Designing a minibinder for V-type ATPase subunit E

The target is archaeal/vacuolar-type H+-ATPase subunit E from Spirochaetia.

Target sequence: MAQQIQDLVASIRKDGIEAAQKDAANIIADAKAQADDIIAQARKDAKILVEEAQKEMDVRDQSARASLQQASRDVQLSLKKAILAQLDHLLVGKTEKAFTGKDLVSLIAQVVSATGVENAKSIVQVSEKEFKALAASLQSELSDRIKEGLEIKPVANVQYGFRIADKDGSGFYDFSAEETALLMAPFLSPAISEIVFAQAK

Starting binder: MKSRFERMAELMPELIELAKERGISPNEFLRMLVVEYAKGVMGHPGASPEEKMEKVLEEFEKLIERLR

In silico complex, binder last:
Amino acid sequence: MAQQIQDLVASIRKDGIEAAQKDAANIIADAKAQADDIIAQARKDAKILVEEAQKEMDVRDQSARASLQQASRDVQLSLKKAILAQLDHLLVGKTEKAFTGKDLVSLIAQVVSATGVENAKSIVQVSEKEFKALAASLQSELSDRIKEGLEIKPVANVQYGFRIADKDGSGFYDFSAEETALLMAPFLSPAISEIVFAQAK
Amino acid sequence: MKSRFERMAELMPELIELAKERGISPNEFLRMLVVEYAKGVMGHPGASPEEKMEKVLEEFEKLIERLR
Repeated sequence: MAQQIQDLVASIRKDGIEAAQKDAANIIADAKAQADDIIAQARKDAKILVEEAQKEMDVRDQSARASLQQASRDVQLSLKKAILAQLDHLLVGKTEKAFTGKDLVSLIAQVVSATGVENAKSIVQVSEKEFKALAASLQSELSDRIKEGLEIKPVANVQYGFRIADKDGSGFYDFSAEETALLMAPFLSPAISEIVFAQAK
Repeated sequence: MKSRFERMAELMPELIELAKERGISPNEFLRMLVVEYAKGVMGHPGASPEEKMEKVLEEFEKLIERLR
């Protein structure tokens, strides 16, 4: 009788110990699985954060490049205006002579002839000063074109040179001394153009 | 391979030297450049600004050939 009770007690103890060991192993396995999931999620979240930071850096880089391009255009415009002043001073001494008087009439005639402008749809615009001074010469040199419908009109905002505008107001080509020098600057001062465009690389 | 900038840097000194050799005054030279510029920008009205500048360079190259 005492031996059978001791055997029963030992069996119950063994079953209890094995159940506790199984429960402990399950707890450890679950804790490890949860730890692995936490680490995996943290790595996934970290990857997402790095990717988002990289996309934000790309956007900021594109914005900085756009700002640098705008600053480069602003510098180019400033340099072109300075070159215009130098062209007035250095190339001709009097760029006014190149774009005034009989030379202006000849230039207009050459441009109209060389470009094949549609006379019936076009207006040559000159300063009021040049219009008064040169009306007879303009009508004489451009007589055939005027017969085909070319108009010549004075405007207030051209100092030297001329414009060719569309009669319907859709646009114009500006051949004023100022605009011409601004557009010609890359062709007239290679050293300045090299400095500006080398930085744009 | 040469950019528009590099072609321009080569063309203008040659044009100036040729104009000096031919006795072309600075005023006449400027007017010649305006004519070639006008051909490039007005001859291609549907072209982009970049295409128009390429056409202007082509006209300057033709001017060099005429002066040589």

All structures and binding effects here come from calculation, not from experiment.

Problem: The first design changes the binder's asparagine 27 to isoleucine, leucine 33 to tryptophan, alanine 38 to asparagine and lysine 39 to isoleucine. In order, the originals touch target Ala98, Met184, the Val111/Phe175 pair and Ala114. What happens?

Solution: Predicted affinity falls sharply, so the starting binder remains the reference. No reliable pose emerges, though polar Asn38 may suit its greasy surroundings poorly.

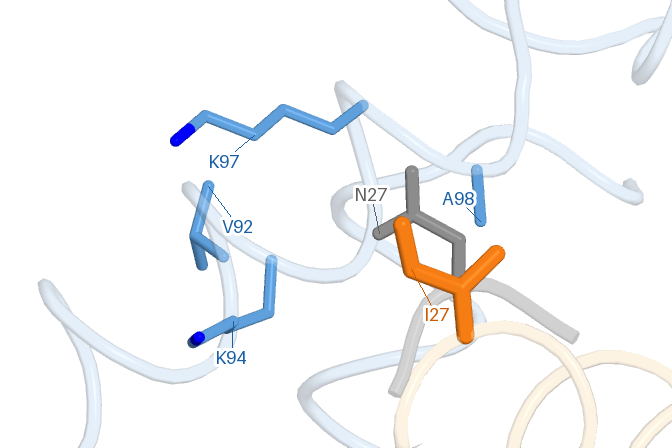
Asparagine 27 (gray) to isoleucine (orange), with target Lys94, Lys97 and Ala98 in blue. The close-ups each come from a single predicted structure, whose polar contacts are dashed; the discussion ignores those that don't recur across predictions.

Problem: Binder Leu30 touches target Phe99, Val34 touches Phe99 and Leu107, and Tyr37 touches Phe175 and Leu183. What about leucine 30 to isoleucine, valine 34 to alanine and tyrosine 37 to histidine?

Solution: Predicted affinity barely moves, and the reference stays. Ile30 moves onto target Lys94, Thr95 and Ala98, while Ala34 loses Leu107 and His37 loses Phe175. Gains and losses may cancel.

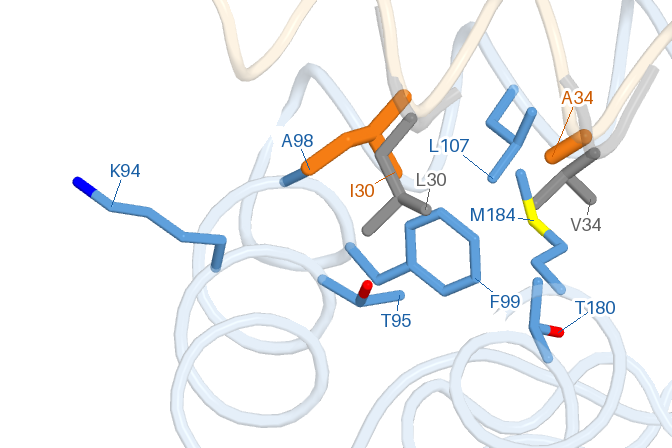
Leucine 30 to isoleucine and valine 34 to alanine, with target Ala98, Phe99 and Leu107.

Problem: Binder Phe5 meets target Ser193 and Phe197, Tyr37 meets Phe175 and Leu183, Lys39 meets Ala114, and Pro45 grazes Tyr173. How do phenylalanine 5 to leucine, tyrosine 37 to valine, lysine 39 to alanine and proline 45 to phenylalanine fare?

Solution: The design is less likely to bind, by the model, and is dropped. Its placement is uncertain, but shortening three contacting side chains may cost packing.

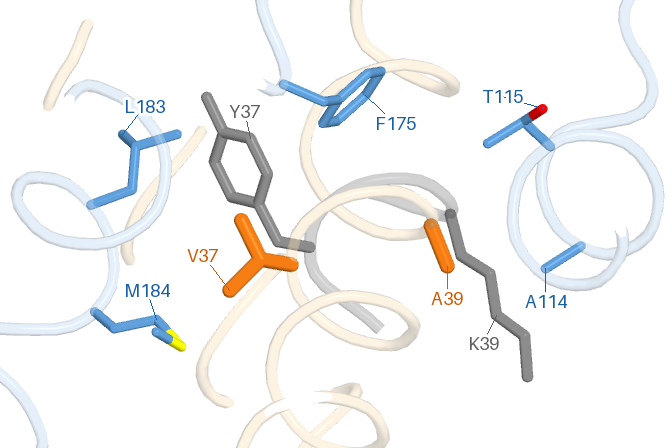
Tyrosine 37 to valine and lysine 39 to alanine, with target Ala114, Phe175 and Leu183.

Problem: Next come methionine 12 to phenylalanine, proline 26 to isoleucine, proline 45 to isoleucine and lysine 52 to isoleucine. Binder Met12 rests on target Phe187 and Pro26 on Leu91, while the other two brush Tyr173. What follows?

Solution: The calculation has no clear preference, so the reference holds. The binder shifts and Phe12 adds target Leu188, but the new isoleucines make little contact, perhaps offsetting that gain.

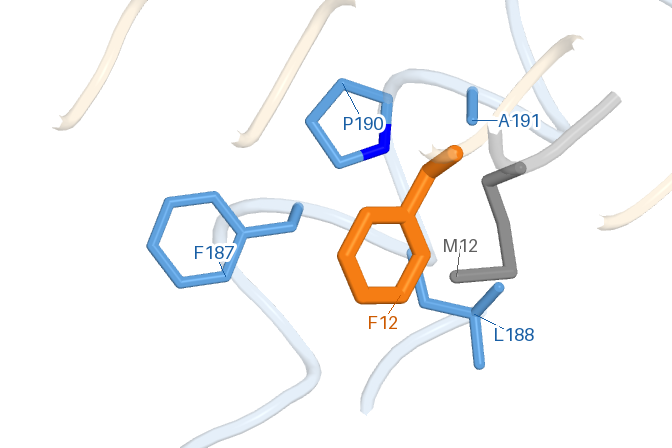
Methionine 12 to phenylalanine, with target Phe187 and Leu188.

Problem: Binder Ala9 has no steady partner, Asn27 touches target Ala98, and Leu30 touches Phe99. What comes of alanine 9 to glutamine, asparagine 27 to glutamate and leucine 30 to isoleucine?

Solution: This design is predicted to bind more tightly and becomes the reference. In a shifted pose, Gln9 hydrogen-bonds to the backbone of target Pro186, and Glu27 forms a salt bridge with target Lys94. Ile30 nestles among target Lys94, Thr95, Ala98, Phe99 and Met184. Charge pairing and fuller packing probably share the credit.

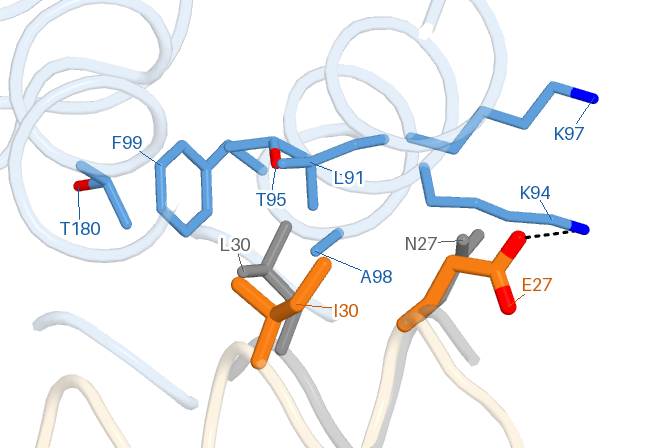
Leucine 30 to isoleucine and asparagine 27 to glutamate, with target Lys94, Ala98 and Phe99.

Problem: Consider proline 13 to serine, valine 34 to alanine, tyrosine 37 to arginine and glycine 43 to leucine. Binder Pro13 now lacks a partner, Val34 touches target Phe99, Leu107 and Phe175, Tyr37 touches Phe175 and Leu183, and Gly43 skims Thr115. What is the result?

Solution: Predicted affinity rises, making this the new reference. Arg37 keeps the tyrosine's partners and adds a hydrogen bond to the backbone of target Asp174. Leu43 leans on target Thr115, Ala34 keeps only Phe99, and Ser13 stays free. The added contacts plausibly outweigh the loss of binder Gln9's hydrogen bond.

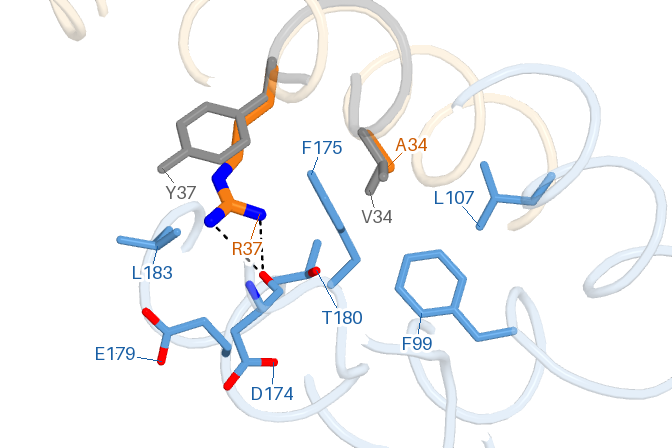
Valine 34 to alanine and tyrosine 37 to arginine, with target Phe99, Asp174 and Phe175.

Problem: Binder Pro26 has no lasting contact, Glu27 pairs with target Lys94, and Ala38 faces Val111 and Phe175. What about proline 26 to tyrosine, glutamate 27 to phenylalanine and alanine 38 to threonine?

Solution: The calculation strongly disfavors them. Tyr26 hydrogen-bonds to target Thr95 and Thr38 keeps its neighbors, but the salt bridge disappears and Ile30 leaves target Lys94, Ala98 and Phe99. Those losses likely dominate.

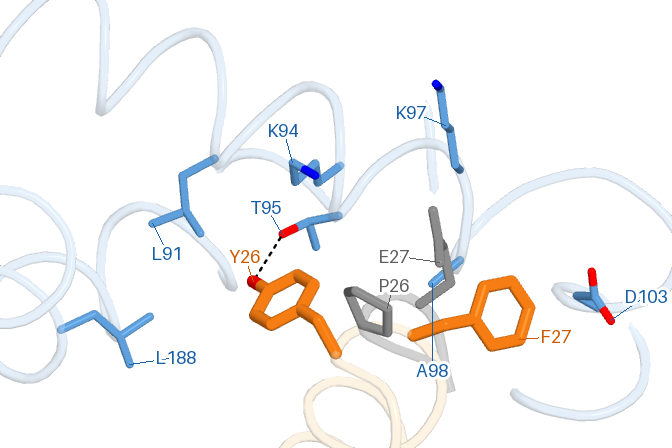
Glutamate 27 to phenylalanine and proline 26 to tyrosine, with target Lys94, Thr95 and Ala98.

Problem: Binder Met12 touches target Phe187 and Leu188, Ala34 touches Phe99, and Lys20 has no partner. How do methionine 12 to leucine, lysine 20 to aspartate and alanine 34 to serine compare?

Solution: Expected affinity is about the same, and the reference is kept. Leu12 retains target Phe187, Asp20 stays free, and Ser34 only brushes its surroundings. Serine seems small enough to be tolerated.

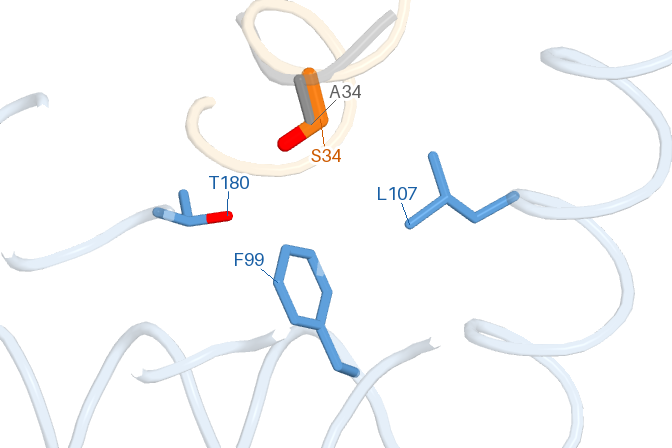
Alanine 34 to serine, with target Phe99, Leu107 and Thr180.

Problem: This design changes methionine 1 to serine, glutamate 17 to arginine, proline 26 to alanine and phenylalanine 29 to isoleucine. None of these binder residues steadily touches the target. What happens?

Solution: The mutations are expected to enhance affinity, and all four join the reference. Ala26 grazes target Lys94, while Gln9 gains target Pro190 and Leu33 loses Met184. These contacts do not explain the result, which might reflect changes within the binder's helices.

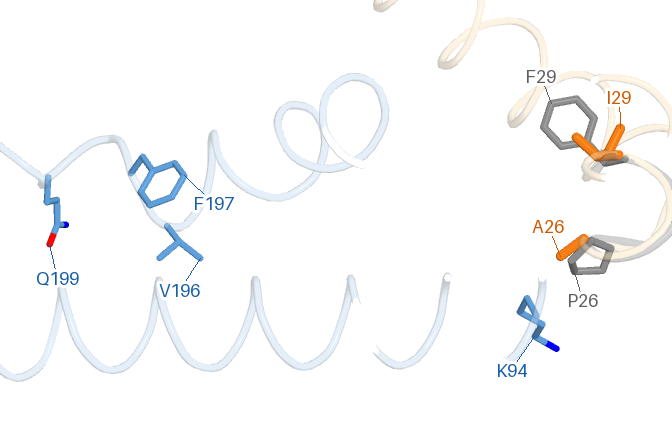
Proline 26 to alanine and phenylalanine 29 to isoleucine, with target Lys94, Val196 and Phe197.

Problem: Binder Phe5 lies on target Pro186 and Phe187, Glu27 pairs with Lys94, and Ala34 touches Phe99. What do phenylalanine 5 to serine, glutamate 27 to histidine and alanine 34 to glutamate do?

Solution: The design is predicted to bind far more weakly. Ser5 loses contact, and the salt bridges to target Lys94 and Asp103 vanish. Glu34 hydrogen-bonds to target Thr180, but its charge sits among Phe99, Leu107 and Phe175, probably at a cost.

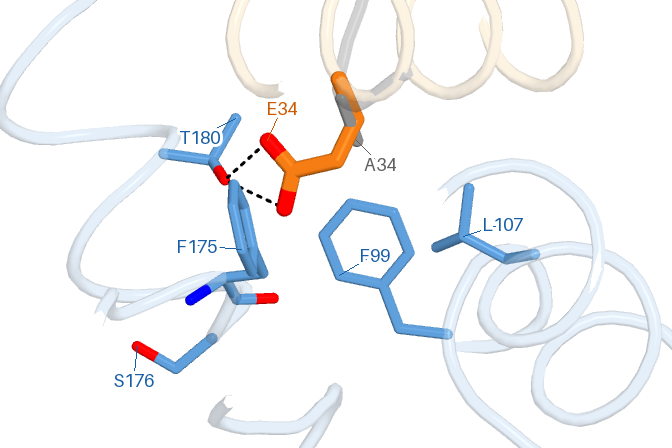
Alanine 34 to glutamate, with target Phe99, Leu107, Phe175 and Thr180.

Problem: Take glutamine 9 to isoleucine, alanine 34 to methionine and arginine 37 to tyrosine. Binder Gln9 touches target Phe187 and Pro190, Ala34 touches Phe99, and Arg37 bonds to Asp174. How does the model respond?

Solution: Predicted affinity falls steeply. Tyr37 lacks the backbone hydrogen bond, and binder Ile9 and Phe5 both leave target Phe187. Met34 reaches more of the target, yet its bulk may wedge the surfaces apart.

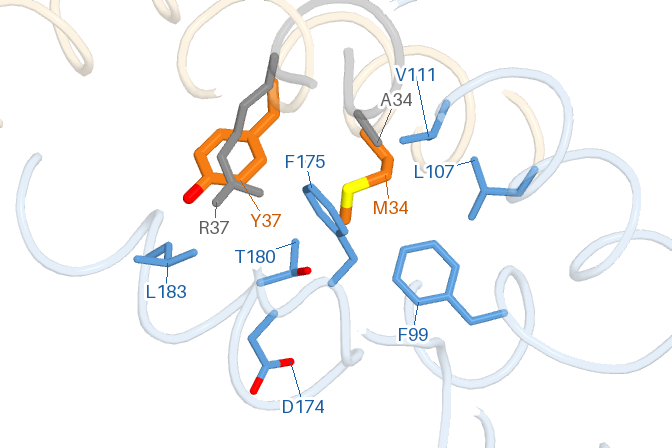
Alanine 34 to methionine and arginine 37 to tyrosine, with target Phe99, Asp174 and Phe175.

Problem: Binder Met12 meets target Leu188, Glu27 meets Lys94, Lys97 and Ala98, Arg37 meets Asp174, Phe175 and Leu183, and Val41 meets Tyr173. What about methionine 12 to tyrosine, glutamate 27 to aspartate, arginine 37 to glutamate and valine 41 to phenylalanine?

Solution: By the model, this design is much less likely to bind. Tyr12 gains contacts and Asp27 keeps the salt bridge, but Glu37 and Phe41 hardly reach the target. Losing the arginine's bond and packing is a plausible cause.

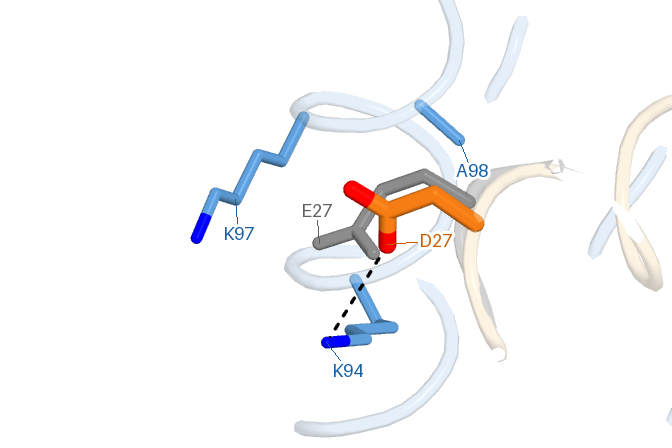
Glutamate 27 to aspartate, with target Lys94, Lys97 and Ala98.

Problem: Binder Phe5 and Met8 share target Phe187, while Ile30 and Ala34 share target Phe99. What follows from phenylalanine 5 to tyrosine, methionine 8 to glutamine, isoleucine 30 to histidine and alanine 34 to serine?

Solution: The set is expected to reduce affinity greatly, and yields no dependable pose. Serine was tolerated earlier, so suspicion falls on the other three, which add polarity at hydrophobic contacts.

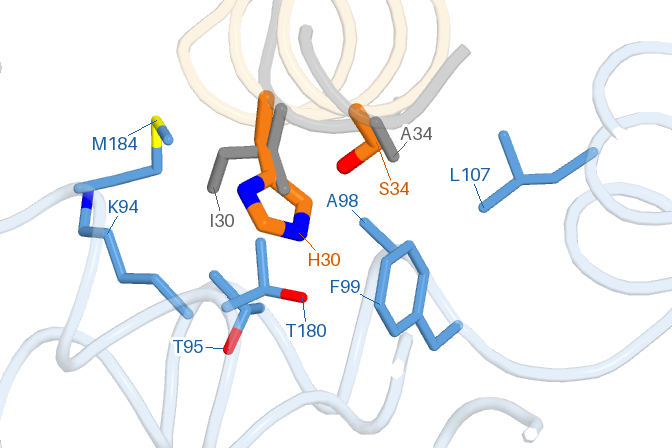
Isoleucine 30 to histidine and alanine 34 to serine, with target Ala98, Phe99 and Met184.

Problem: Now come phenylalanine 5 to methionine, isoleucine 30 to leucine and alanine 38 to serine. Binder Phe5 covers target Pro186 and Phe187, Ile30 the patch around Phe99, and Ala38 both Val111 and Phe175. What is the effect?

Solution: Much weaker binding is predicted. Met5 merely grazes target Pro190, Leu30 misses Phe99, and Ser38 brings a hydroxyl to Val111 and Phe175. Each could erode the hydrophobic fit.

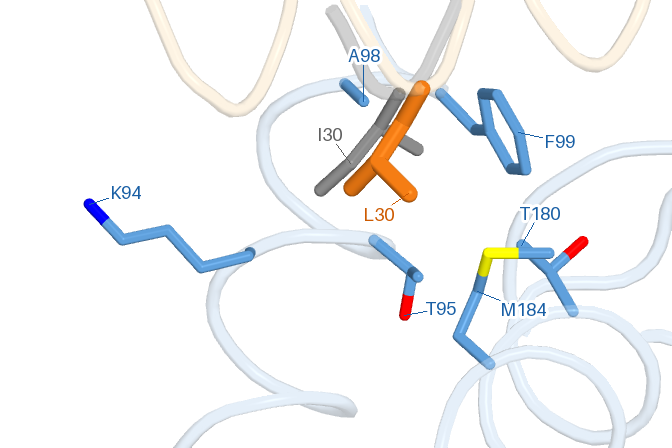
Isoleucine 30 to leucine, with target Thr95, Phe99 and Met184.

Problem: Binder Met8 touches target Phe187, Arg31 forms a salt bridge with Asp103, Val35 touches Gln110, and Ala38 faces Val111 and Phe175. How do methionine 8 to tyrosine, arginine 31 to phenylalanine, valine 35 to leucine and alanine 38 to histidine fare?

Solution: They are heavily disfavored by the calculation, which cannot place the binder reliably. Phenylalanine cannot form the salt bridge, and histidine may be too large for position 38.

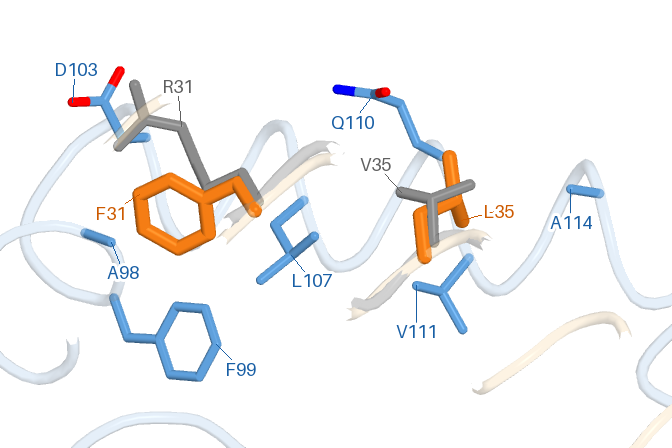
Arginine 31 to phenylalanine and valine 35 to leucine, overlaid on the reference pose, with target Asp103, Leu107 and Gln110.

Problem: Binder Met8 rests on target Phe187, Arg31 bonds to Ala98 and Asp103, and Arg37 bonds to Asp174. What comes of methionine 8 to isoleucine, arginine 31 to histidine and arginine 37 to phenylalanine?

Solution: Predicted affinity drops a long way. Ile8 holds target Phe187, and His31 keeps the backbone bond to Ala98 but lacks the salt bridge. Phe37 retains only target Leu183. The rings probably cannot replace arginine's reach and charge.

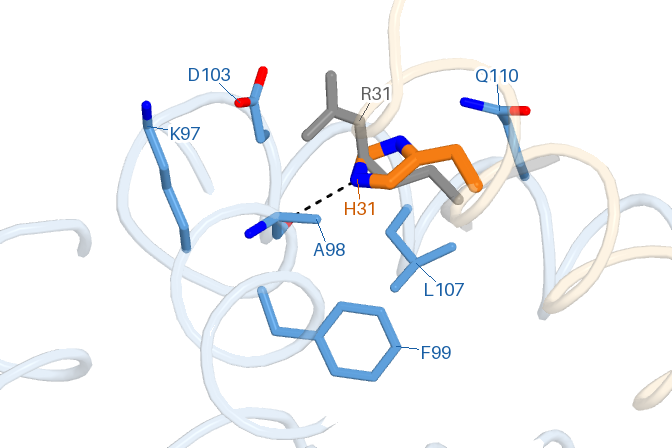
Arginine 31 to histidine, with target Ala98, Asp103 and Leu107.

Problem: Binder Met8 touches target Phe187, Ala26 skims Lys94, Arg37 bonds to Asp174, and Lys39 touches Ala114. What about methionine 8 to phenylalanine, alanine 26 to methionine, arginine 37 to glutamate and lysine 39 to glutamate?

Solution: The model finds binding far less likely and gives no trustworthy pose to interpret. Glutamate cannot donate the hydrogen bond that Arg37 makes, which may contribute.

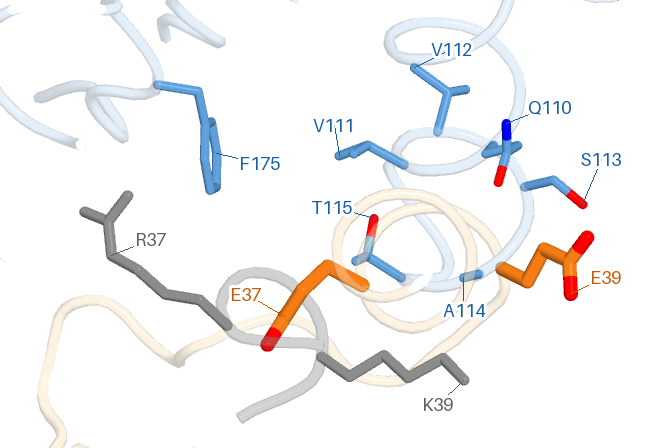
Arginine 37 to glutamate and lysine 39 to glutamate, overlaid on the reference pose, with target Val111, Ala114 and Phe175.

The best design is the ninth, which also carries the mutations of the fifth and sixth. It has a confidently modelled interface and is predicted to bind far more tightly than the start.

Final binder: SKSRFERMQELMSELIRLAKERGISAEEIIRMLAVERAKGVMLHPGASPEEKMEKVLEEFEKLIERLR

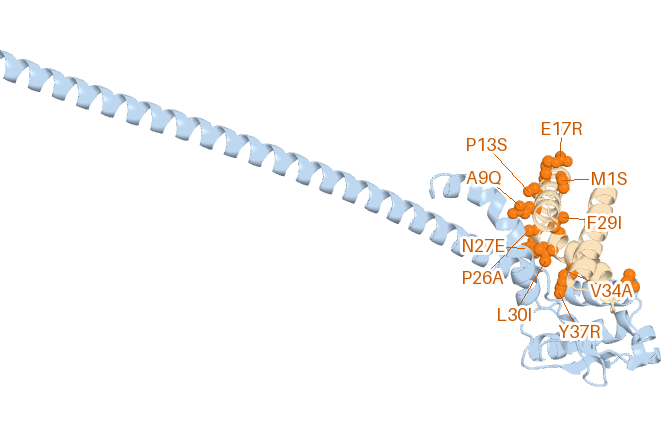
The final complex, with the target pale blue, the binder pale orange and mutated side chains as orange spheres.

The predictions favor a binder whose second helix combines close packing with charged anchors, although no mutation was tested alone. The anchors are Glu27 for target Lys94, Arg31 for target Asp103 and the Ala98 backbone, and Arg37 for the target's Asp174 backbone. For packing, they favor branched Ile30 and a small residue at 34 against target Phe99, and alanine at 38 against target Val111 and Phe175. Hydrophobic binder residues 41 to 43 cover target Tyr173 and Thr115, while binder Phe5, Met8, Gln9 and Met12 cover the patch around target Phe187.

The calculations disfavor designs that remove the anchors, put bulk or charge at 34, enlarge 38, or make positions 5, 8 and 30 more polar.